# Fitting a helical minibinder to UPF0342 protein KKC1_21480

A site that mixes hydrophobic, polar and charged side chains poses a problem of balance. A binder must cover nonpolar surface without stripping water from polar groups and leaving them unpartnered. The helices of UPF0342 protein KKC1_21480, from Clostridia, presented such a site to a two-helix minibinder of 70 residues.

Target sequence: MLPYDKAYELAKALAQSEEYKNYLQAKEKLERDDKNLKMLQEFKRRQLAIQMAELAGQEVDEEQIEQVERLYEIISLNPVINEFLTAEYRFSRMMADIQNIINEAISAWFELEDKNDYIN

Starting binder: MSLKELLERAEKLYEKVKKKIEDIKKELKKGGHSKKERKKLERKLQYYKSKAIDLKLQIFDLAWAIAASQ

Predicted starting complex, target first:
Amino acid sequence: MLPYDKAYELAKALAQSEEYKNYLQAKEKLERDDKNLKMLQEFKRRQLAIQMAELAGQEVDEEQIEQVERLYEIISLNPVINEFLTAEYRFSRMMADIQNIINEAISAWFELEDKNDYIN
Amino acid sequence: MSLKELLERAEKLYEKVKKKIEDIKKELKKGGHSKKERKKLERKLQYYKSKAIDLKLQIFDLAWAIAASQ
Repeated sequence: MLPYDKAYELAKALAQSEEYKNYLQAKEKLERDDKNLKMLQEFKRRQLAIQMAELAGQEVDEEQIEQVERLYEIISLNPVINEFLTAEYRFSRMMADIQNIINEAISAWFELEDKNDYIN
Repeated sequence: MSLKELLERAEKLYEKVKKKIEDIKKELKKGGHSKKERKKLERKLQYYKSKAIDLKLQIFDLAWAIAASQ
């Protein structure tokens, strides 16, 4: 069994999936209206900034987080943006599930050796 | 900050986001919300579900980068 052959089969299945087709369709509709595209991009920029600060250990106050949550609520009222966010989530979840399957099968590849690391 | 430290922080943040998701689900189960309040909670839930998936994908990327750098 060659993994490359199975990888090509997986790639074909992904490209033909309803999740991927819905994502592409929603993306095309989103990109037709520059106002909608810019609103989504502004949300993603702000969300990324907060996440980068969180991962860097920087202080992010609750009001900043709540403002981005409210922005998500507002842009989600737009049917075109909401369709894209839904499709993006569903396809991203599929990709995360597939990646998890792969990583579990080859889990030793990801393990870091640590002499002080004891399993209880 | 090392990639390993970044991965550890990402994993901690992921667990916090998962807990937030569970808290919102519990609040939705309580009932007693107006239709408007329920819709706000449902959108907030979707926001955190999306954040969790984004973090999970980033965690996979970091794990690959760390393994490849060894």

All structures here were predicted, and every binding outcome was computed from them rather than measured. Each mutant carried a script-chosen change to the binder and was compared with the incumbent, the best design up to that point.

## 1. p.Trp64Met

Binder Trp64, in the second helix, lay against target Ile106, Trp109 and Phe110. With methionine there, computed binding went down sharply, and the change was discarded. The mutant could not be placed reliably on the target. A flexible thioether probably could not replace the broad, rigid indole against this hydrophobic patch.

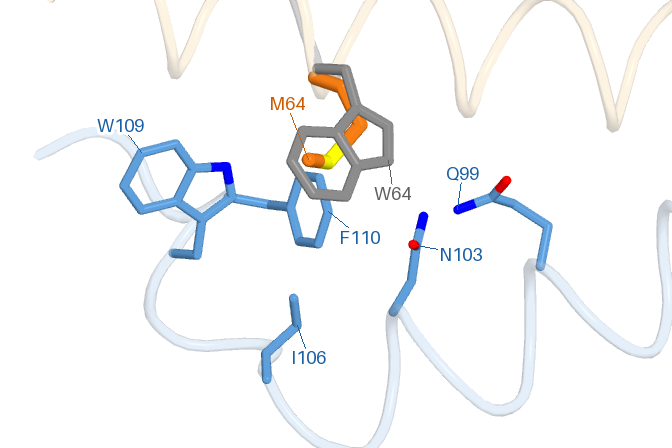
The p.Trp64Met mutant is laid onto the incumbent's pose, with the old side chain gray, the new one orange, and target residues including Ile106, Trp109 and Phe110 blue. Each close-up shows one of several predicted models, with close polar atoms joined by dashes; a bond that most other predictions lack is treated as absent in the text.

## 2. p.Arg9Asn

From the first helix, binder Arg9 touched target Leu55 and hydrogen-bonded to the backbone of Leu55 and Ala56. Asparagine was predicted to be neutral and was not kept. It preserved the Leu55 interactions but not the Ala56 bond, while binder Lys51 gained a hydrogen bond to target Gln51. Arginine's charge and reach appeared dispensable.

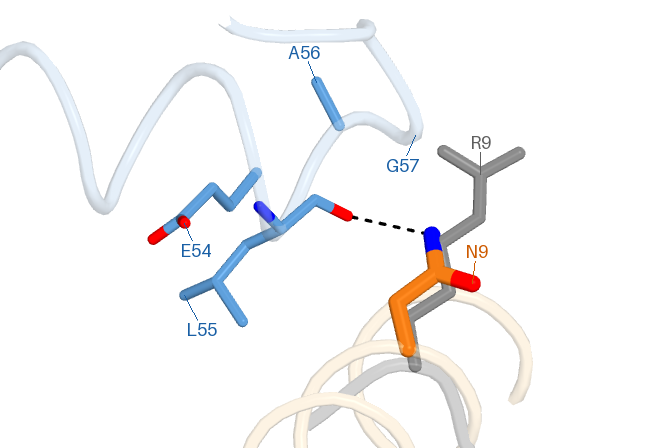
The p.Arg9Asn change is shown beside target Glu54, Leu55, Ala56 and Gly57.

## 3. p.Leu13Val

Binder Leu13, a turn further along, rested against target Glu54. The valine mutant was predicted to bind far more weakly and was dropped. No trustworthy bound arrangement emerged, so contacts could not explain the loss. Valine is shorter, β-branched and less suited to helices, and may have disturbed either the interface or the binder's own packing.

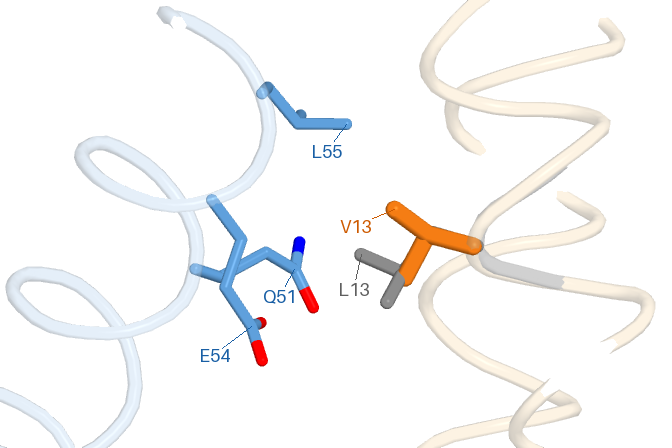
The p.Leu13Val mutant is laid onto the incumbent's pose near target Gln51, Glu54 and Leu55.

## 4. p.Ala10Asn

Ala10, in the binder's first helix, only grazed target Leu55. Asparagine left predicted affinity about the same, and the incumbent stayed. The larger side chain made fuller contact with Leu55, but binder Leu6 and Gln46 lost touch with target Leu55 and Tyr72, respectively. Gain and loss may have cancelled.

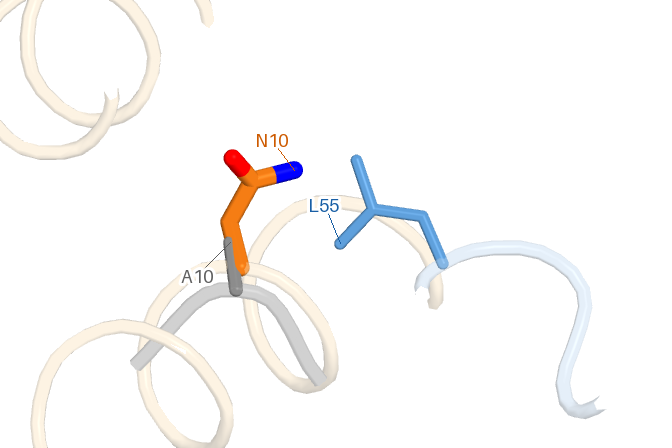
The p.Ala10Asn change appears next to target Leu55.

## 5. p.Gln46Ser

Binder Gln46, in the second helix, leaned on target Tyr72. Computed binding held steady with serine, which was not adopted. Ser46 still touched Tyr72 and also hydrogen-bonded to it, and binder Leu57 reached target Met95. The new bond perhaps only replaced one to water.

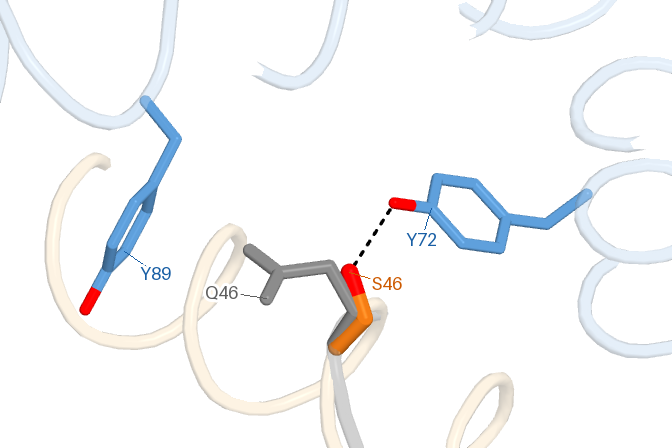
Target Tyr72 and Tyr89 are drawn with p.Gln46Ser.

## 6. p.Lys29Ala

Lys29, late in the binder's first helix, had no lasting contact with the target. Trimming it to alanine was predicted to be neutral, so lysine remained. Alanine found no partner either, as expected away from the interface.

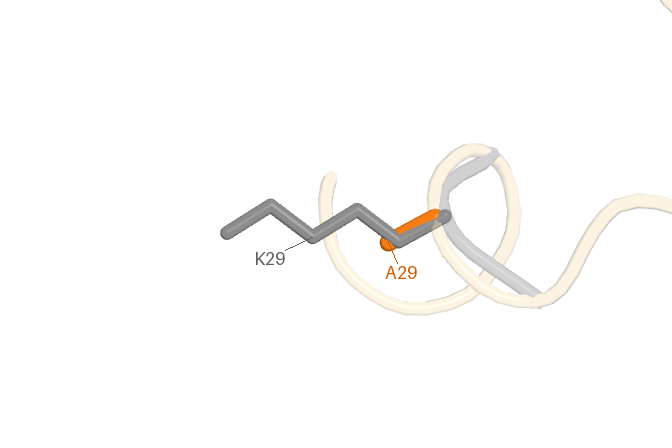
The p.Lys29Ala change is shown with no target residue near enough to draw.

## 7. p.Phe60Met

Binder Phe60, in the second helix, covered target Ala96, Gln99, Asn100 and Asn103. The methionine mutant was predicted to bind about as tightly and was set aside. Met60 retained these neighbours except Asn103, suggesting that this largely polar patch had no particular need for an aromatic ring.

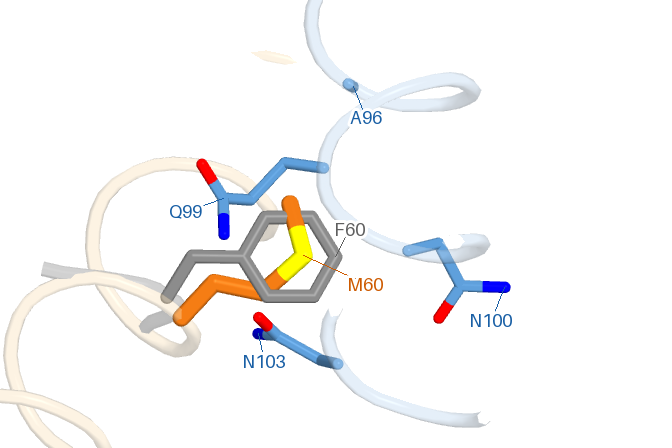
The p.Phe60Met change faces target Ala96, Gln99, Asn100 and Asn103.

## 8. p.Leu55Pro

The binder's Leu55, midway along its second helix, contacted target Gln51. Proline was predicted to be deleterious and was rejected. It merely brushed Gln51, and binder Leu6, Arg43 and Gln46 parted from target Leu55, Glu73 and Tyr72, respectively, while binder Tyr47 and Lys51 engaged target Gln47. Lacking a backbone amide hydrogen, proline probably distorted the helix that carried most of the interface.

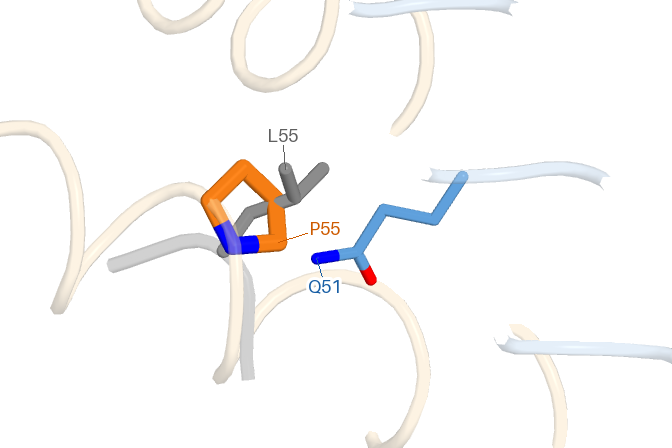
The p.Leu55Pro change is shown opposite target Gln51.

## 9. p.Tyr48Arg

Binder Tyr48, in the second helix, lay against target Glu69 and hydrogen-bonded to it. Predicted affinity hardly moved with arginine, and tyrosine stayed. Arg48 formed a salt bridge with Glu69, while binder Lys44 added packing against that residue and a salt bridge to target Glu73. The cost of desolvating these charges may have offset their attraction.

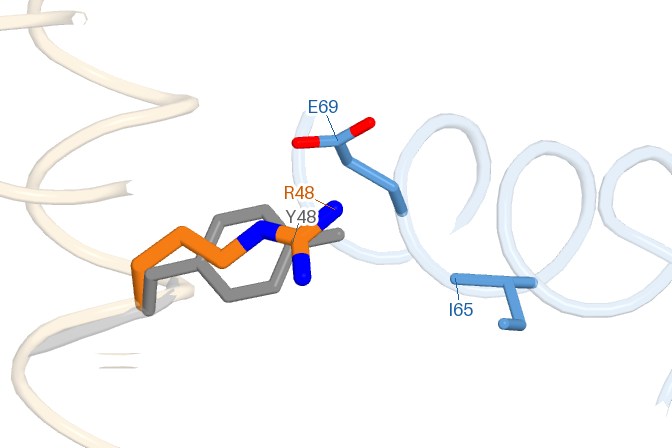
Target Ile65 and Glu69 accompany p.Tyr48Arg.

## 10. p.Tyr48Lys

The same binder tyrosine, partner of target Glu69, was next exchanged for lysine. This was predicted to be neutral and was not retained. Lys48 also formed a salt bridge with Glu69, while binder Arg43 and Gln46 lost target Leu77 and Tyr72, respectively. The carboxylate seemed about equally well served by a neutral donor or a cation.

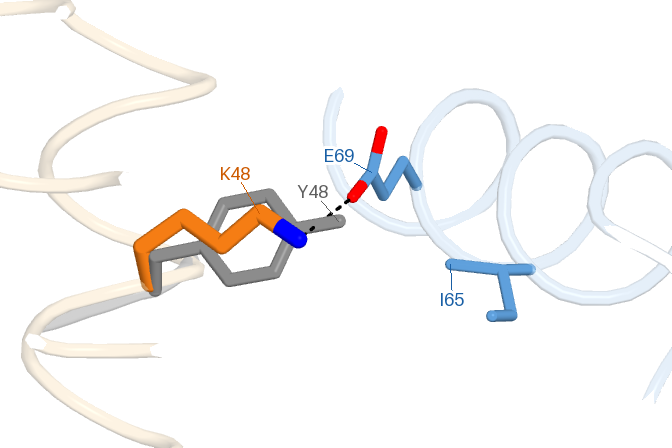
The p.Tyr48Lys change appears beside target Ile65 and Glu69.

## 11. p.Phe60Asn

Asparagine replaced binder Phe60, whose ring lay over target Ala96, Gln99, Asn100 and Asn103. Predicted affinity increased, and this mutant became the incumbent. Asn60 gave up Ala96 and Asn100, stayed against Gln99, and hydrogen-bonded to Gln99 and Asn103. Elsewhere, binder Leu57 gained target Met95, and binder Gln46 lost target Tyr72.

An amide both donates and accepts hydrogen bonds, so it probably satisfied target amides that phenylalanine had merely covered. That would also explain why nonpolar methionine had made no difference.

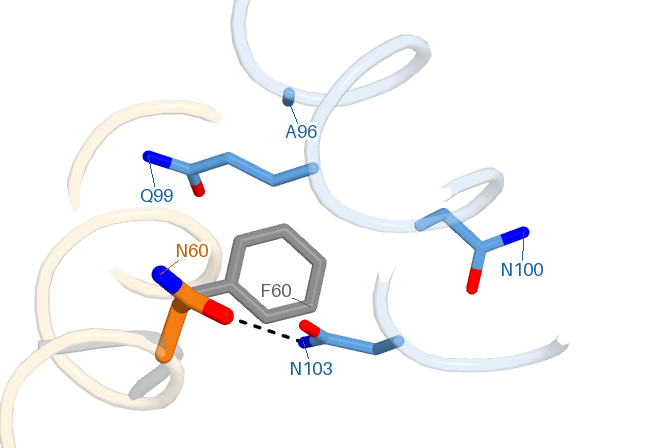
Target Ala96, Gln99, Asn100 and Asn103 are drawn around p.Phe60Asn.

## 12. p.Ile53Gln

In the incumbent, now carrying Asn60, second-helix Ile53 nestled among target Tyr89, Ser92 and Arg93. Computed binding went down with glutamine, so isoleucine was retained. Gln53 kept those neighbours and added a hydrogen bond to the Ser92 backbone, but binder Leu57 lost target Met95. The bond apparently did not repay burying a polar group where a hydrocarbon had fitted.

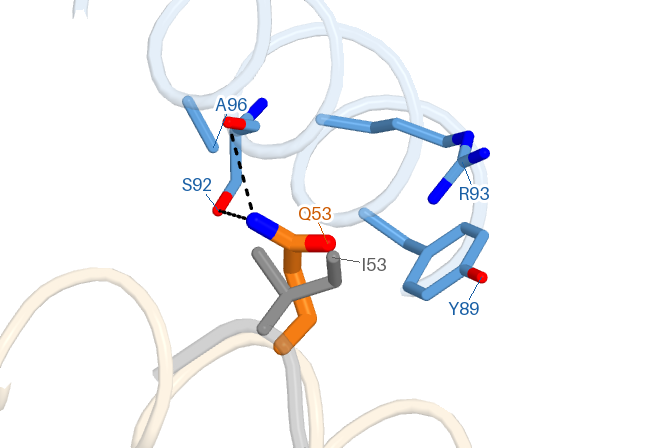
The p.Ile53Gln change sits among target Tyr89, Ser92, Arg93 and Ala96.

## 13. p.Leu6Tyr

Binder Leu6, early in the first helix, met target Leu55. Tyrosine was predicted to be neutral, leaving the incumbent in place. The ring maintained that contact, although binder Leu57 slipped from target Met95. There seemed to be room for extra bulk but no reward for it.

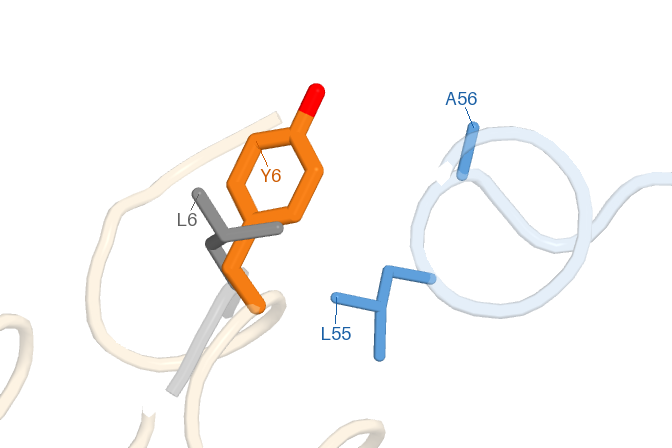
The p.Leu6Tyr change is shown with target Leu55 and Ala56.

## 14. p.Lys4Arg

Lys4, in the binder's first helix, had no consistent target partner. Swapping it for arginine left computed binding essentially unchanged, and lysine stayed. Arginine likewise made no persistent contact, so the target presumably sensed little of this charge-preserving change.

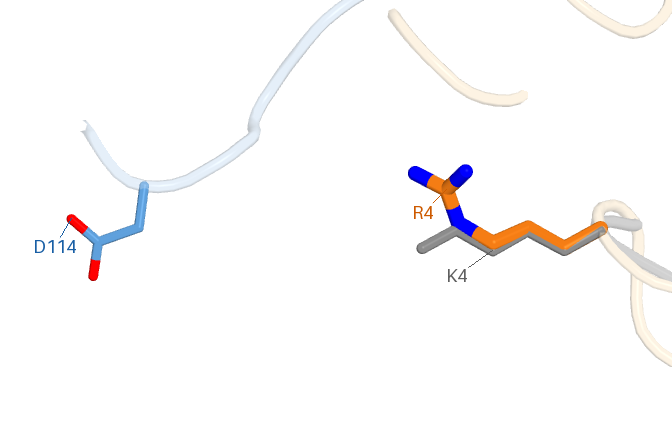
Target Asp114 is drawn with p.Lys4Arg.

## 15. p.Lys51Gln

Binder Lys51, in the second helix, formed a salt bridge with target Glu54. The glutamine mutant had similar predicted affinity and was not carried forward. Its new side chain traded the bridge for packing against target Gln47. Either the ion pair contributed little or the new contact compensated.

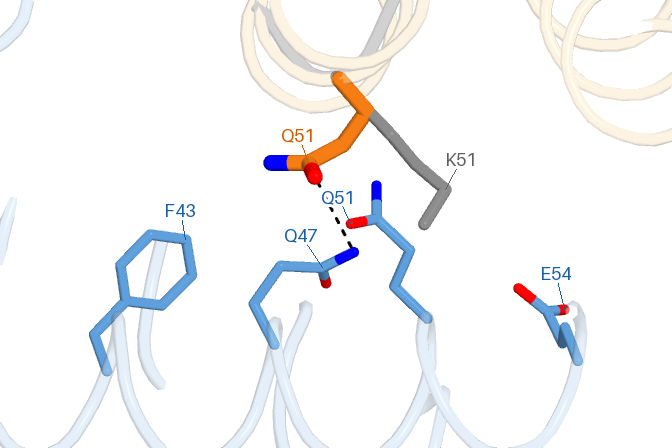
The p.Lys51Gln change appears near target Phe43, Gln47, Gln51 and Glu54.

## 16. p.Ala63Tyr

Binder Ala63, late in the second helix, touched target Phe110. Tyrosine made no appreciable difference to computed binding, so alanine remained. Tyr63 also met Phe110, and binder Leu13 gained target Leu55, but binder Trp64 lost a hydrogen bond to target Asn103. That loss may have balanced any benefit from the ring.

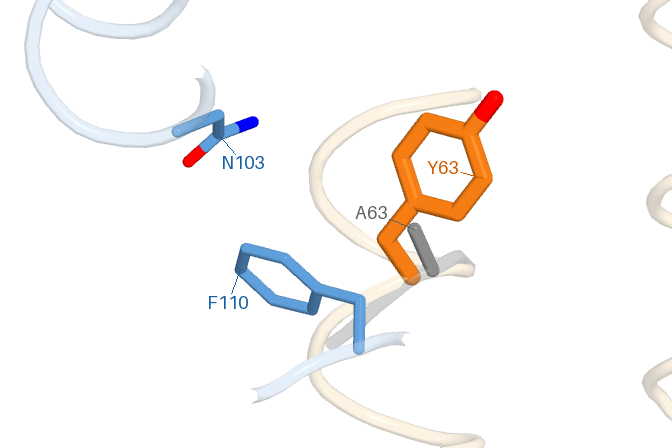
Target Asn103 and Phe110 are shown beside p.Ala63Tyr.

## 17. p.Leu6Phe

Phenylalanine took the place of binder Leu6, which rested on target Leu55. The change was predicted to be neutral and was left behind. Phe6 kept the contact, as tyrosine had, suggesting that several large side chains could supply the nonpolar surface used here.

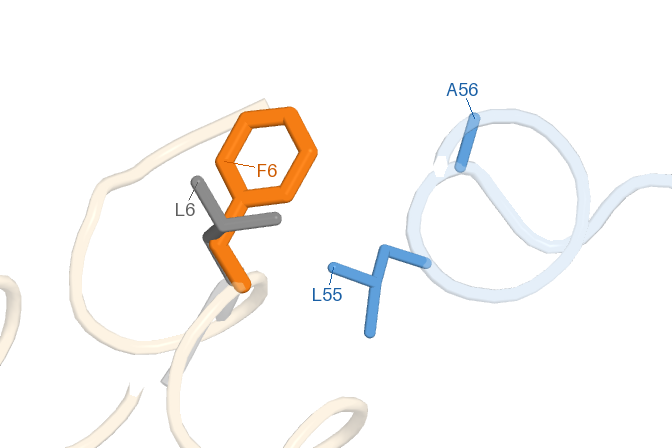
The p.Leu6Phe change lies near target Leu55 and Ala56.

## 18. p.Arg43Ser

Binder Arg43, early in the second helix, lay against target Glu73 and Leu77. The serine mutant was predicted to bind more tightly and became the incumbent. Ser43 kept only Glu73, but new packing appeared between binder Leu13 and target Leu55, binder Lys44 and target Glu69, and binder Gln46 and target Tyr72.

Arginine had formed no salt bridge with Glu73, so its charge may have offered little. Removing its bulk plausibly let the helices settle more closely onto the target.

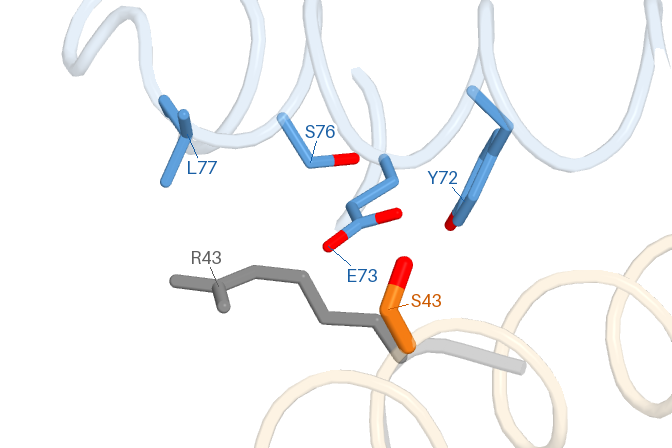
The p.Arg43Ser change is shown with target Tyr72, Glu73, Ser76 and Leu77.

## The resulting design

The best design overall carried p.Arg43Ser/p.Phe60Asn and was predicted to bind more tightly than the starting binder, with a confidently modelled interface.

Final binder: MSLKELLERAEKLYEKVKKKIEDIKKELKKGGHSKKERKKLESKLQYYKSKAIDLKLQINDLAWAIAASQ

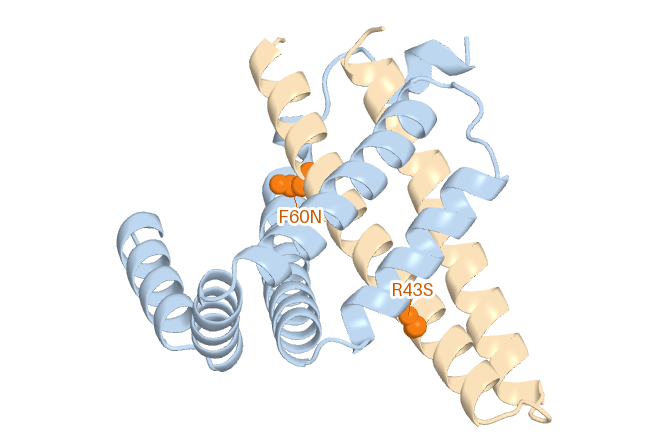
The whole final complex shows the target in pale blue, the binder in pale orange, and the side chains of p.Arg43Ser/p.Phe60Asn as orange spheres.

## What this target wants from a binder

The predictions favored hydrophobic side chains at several binder positions: tryptophan at 64 against target Ile106, Trp109 and Phe110, leucine at 13 beside target Glu54 and Leu55, and isoleucine at 53 against target Tyr89, Ser92 and Arg93. Each was tested against only one alternative. Binder Tyr47, Leu57 and Ala67 also packed into the interface, and Gln58 hydrogen-bonded to target Gln51, but none of these was varied.

At binder position 60, the predictions favored a small amide able to pair with target Gln99 and Asn103, and at 43 they preferred compact serine to arginine. Position 48 accepted tyrosine or a cation opposite target Glu69, and position 6 accepted leucine or the aromatic rings tried. The changes at 4, 9, 10, 29, 46, 51 and 63 were tolerated without gain.

The predictions argued against shrinking binder Trp64 or Leu13, making position 53 polar, or putting proline in the middle of the second helix. A new hydrogen bond or salt bridge did not by itself ensure higher predicted affinity, and had to be weighed against the packing and hydration it might displace.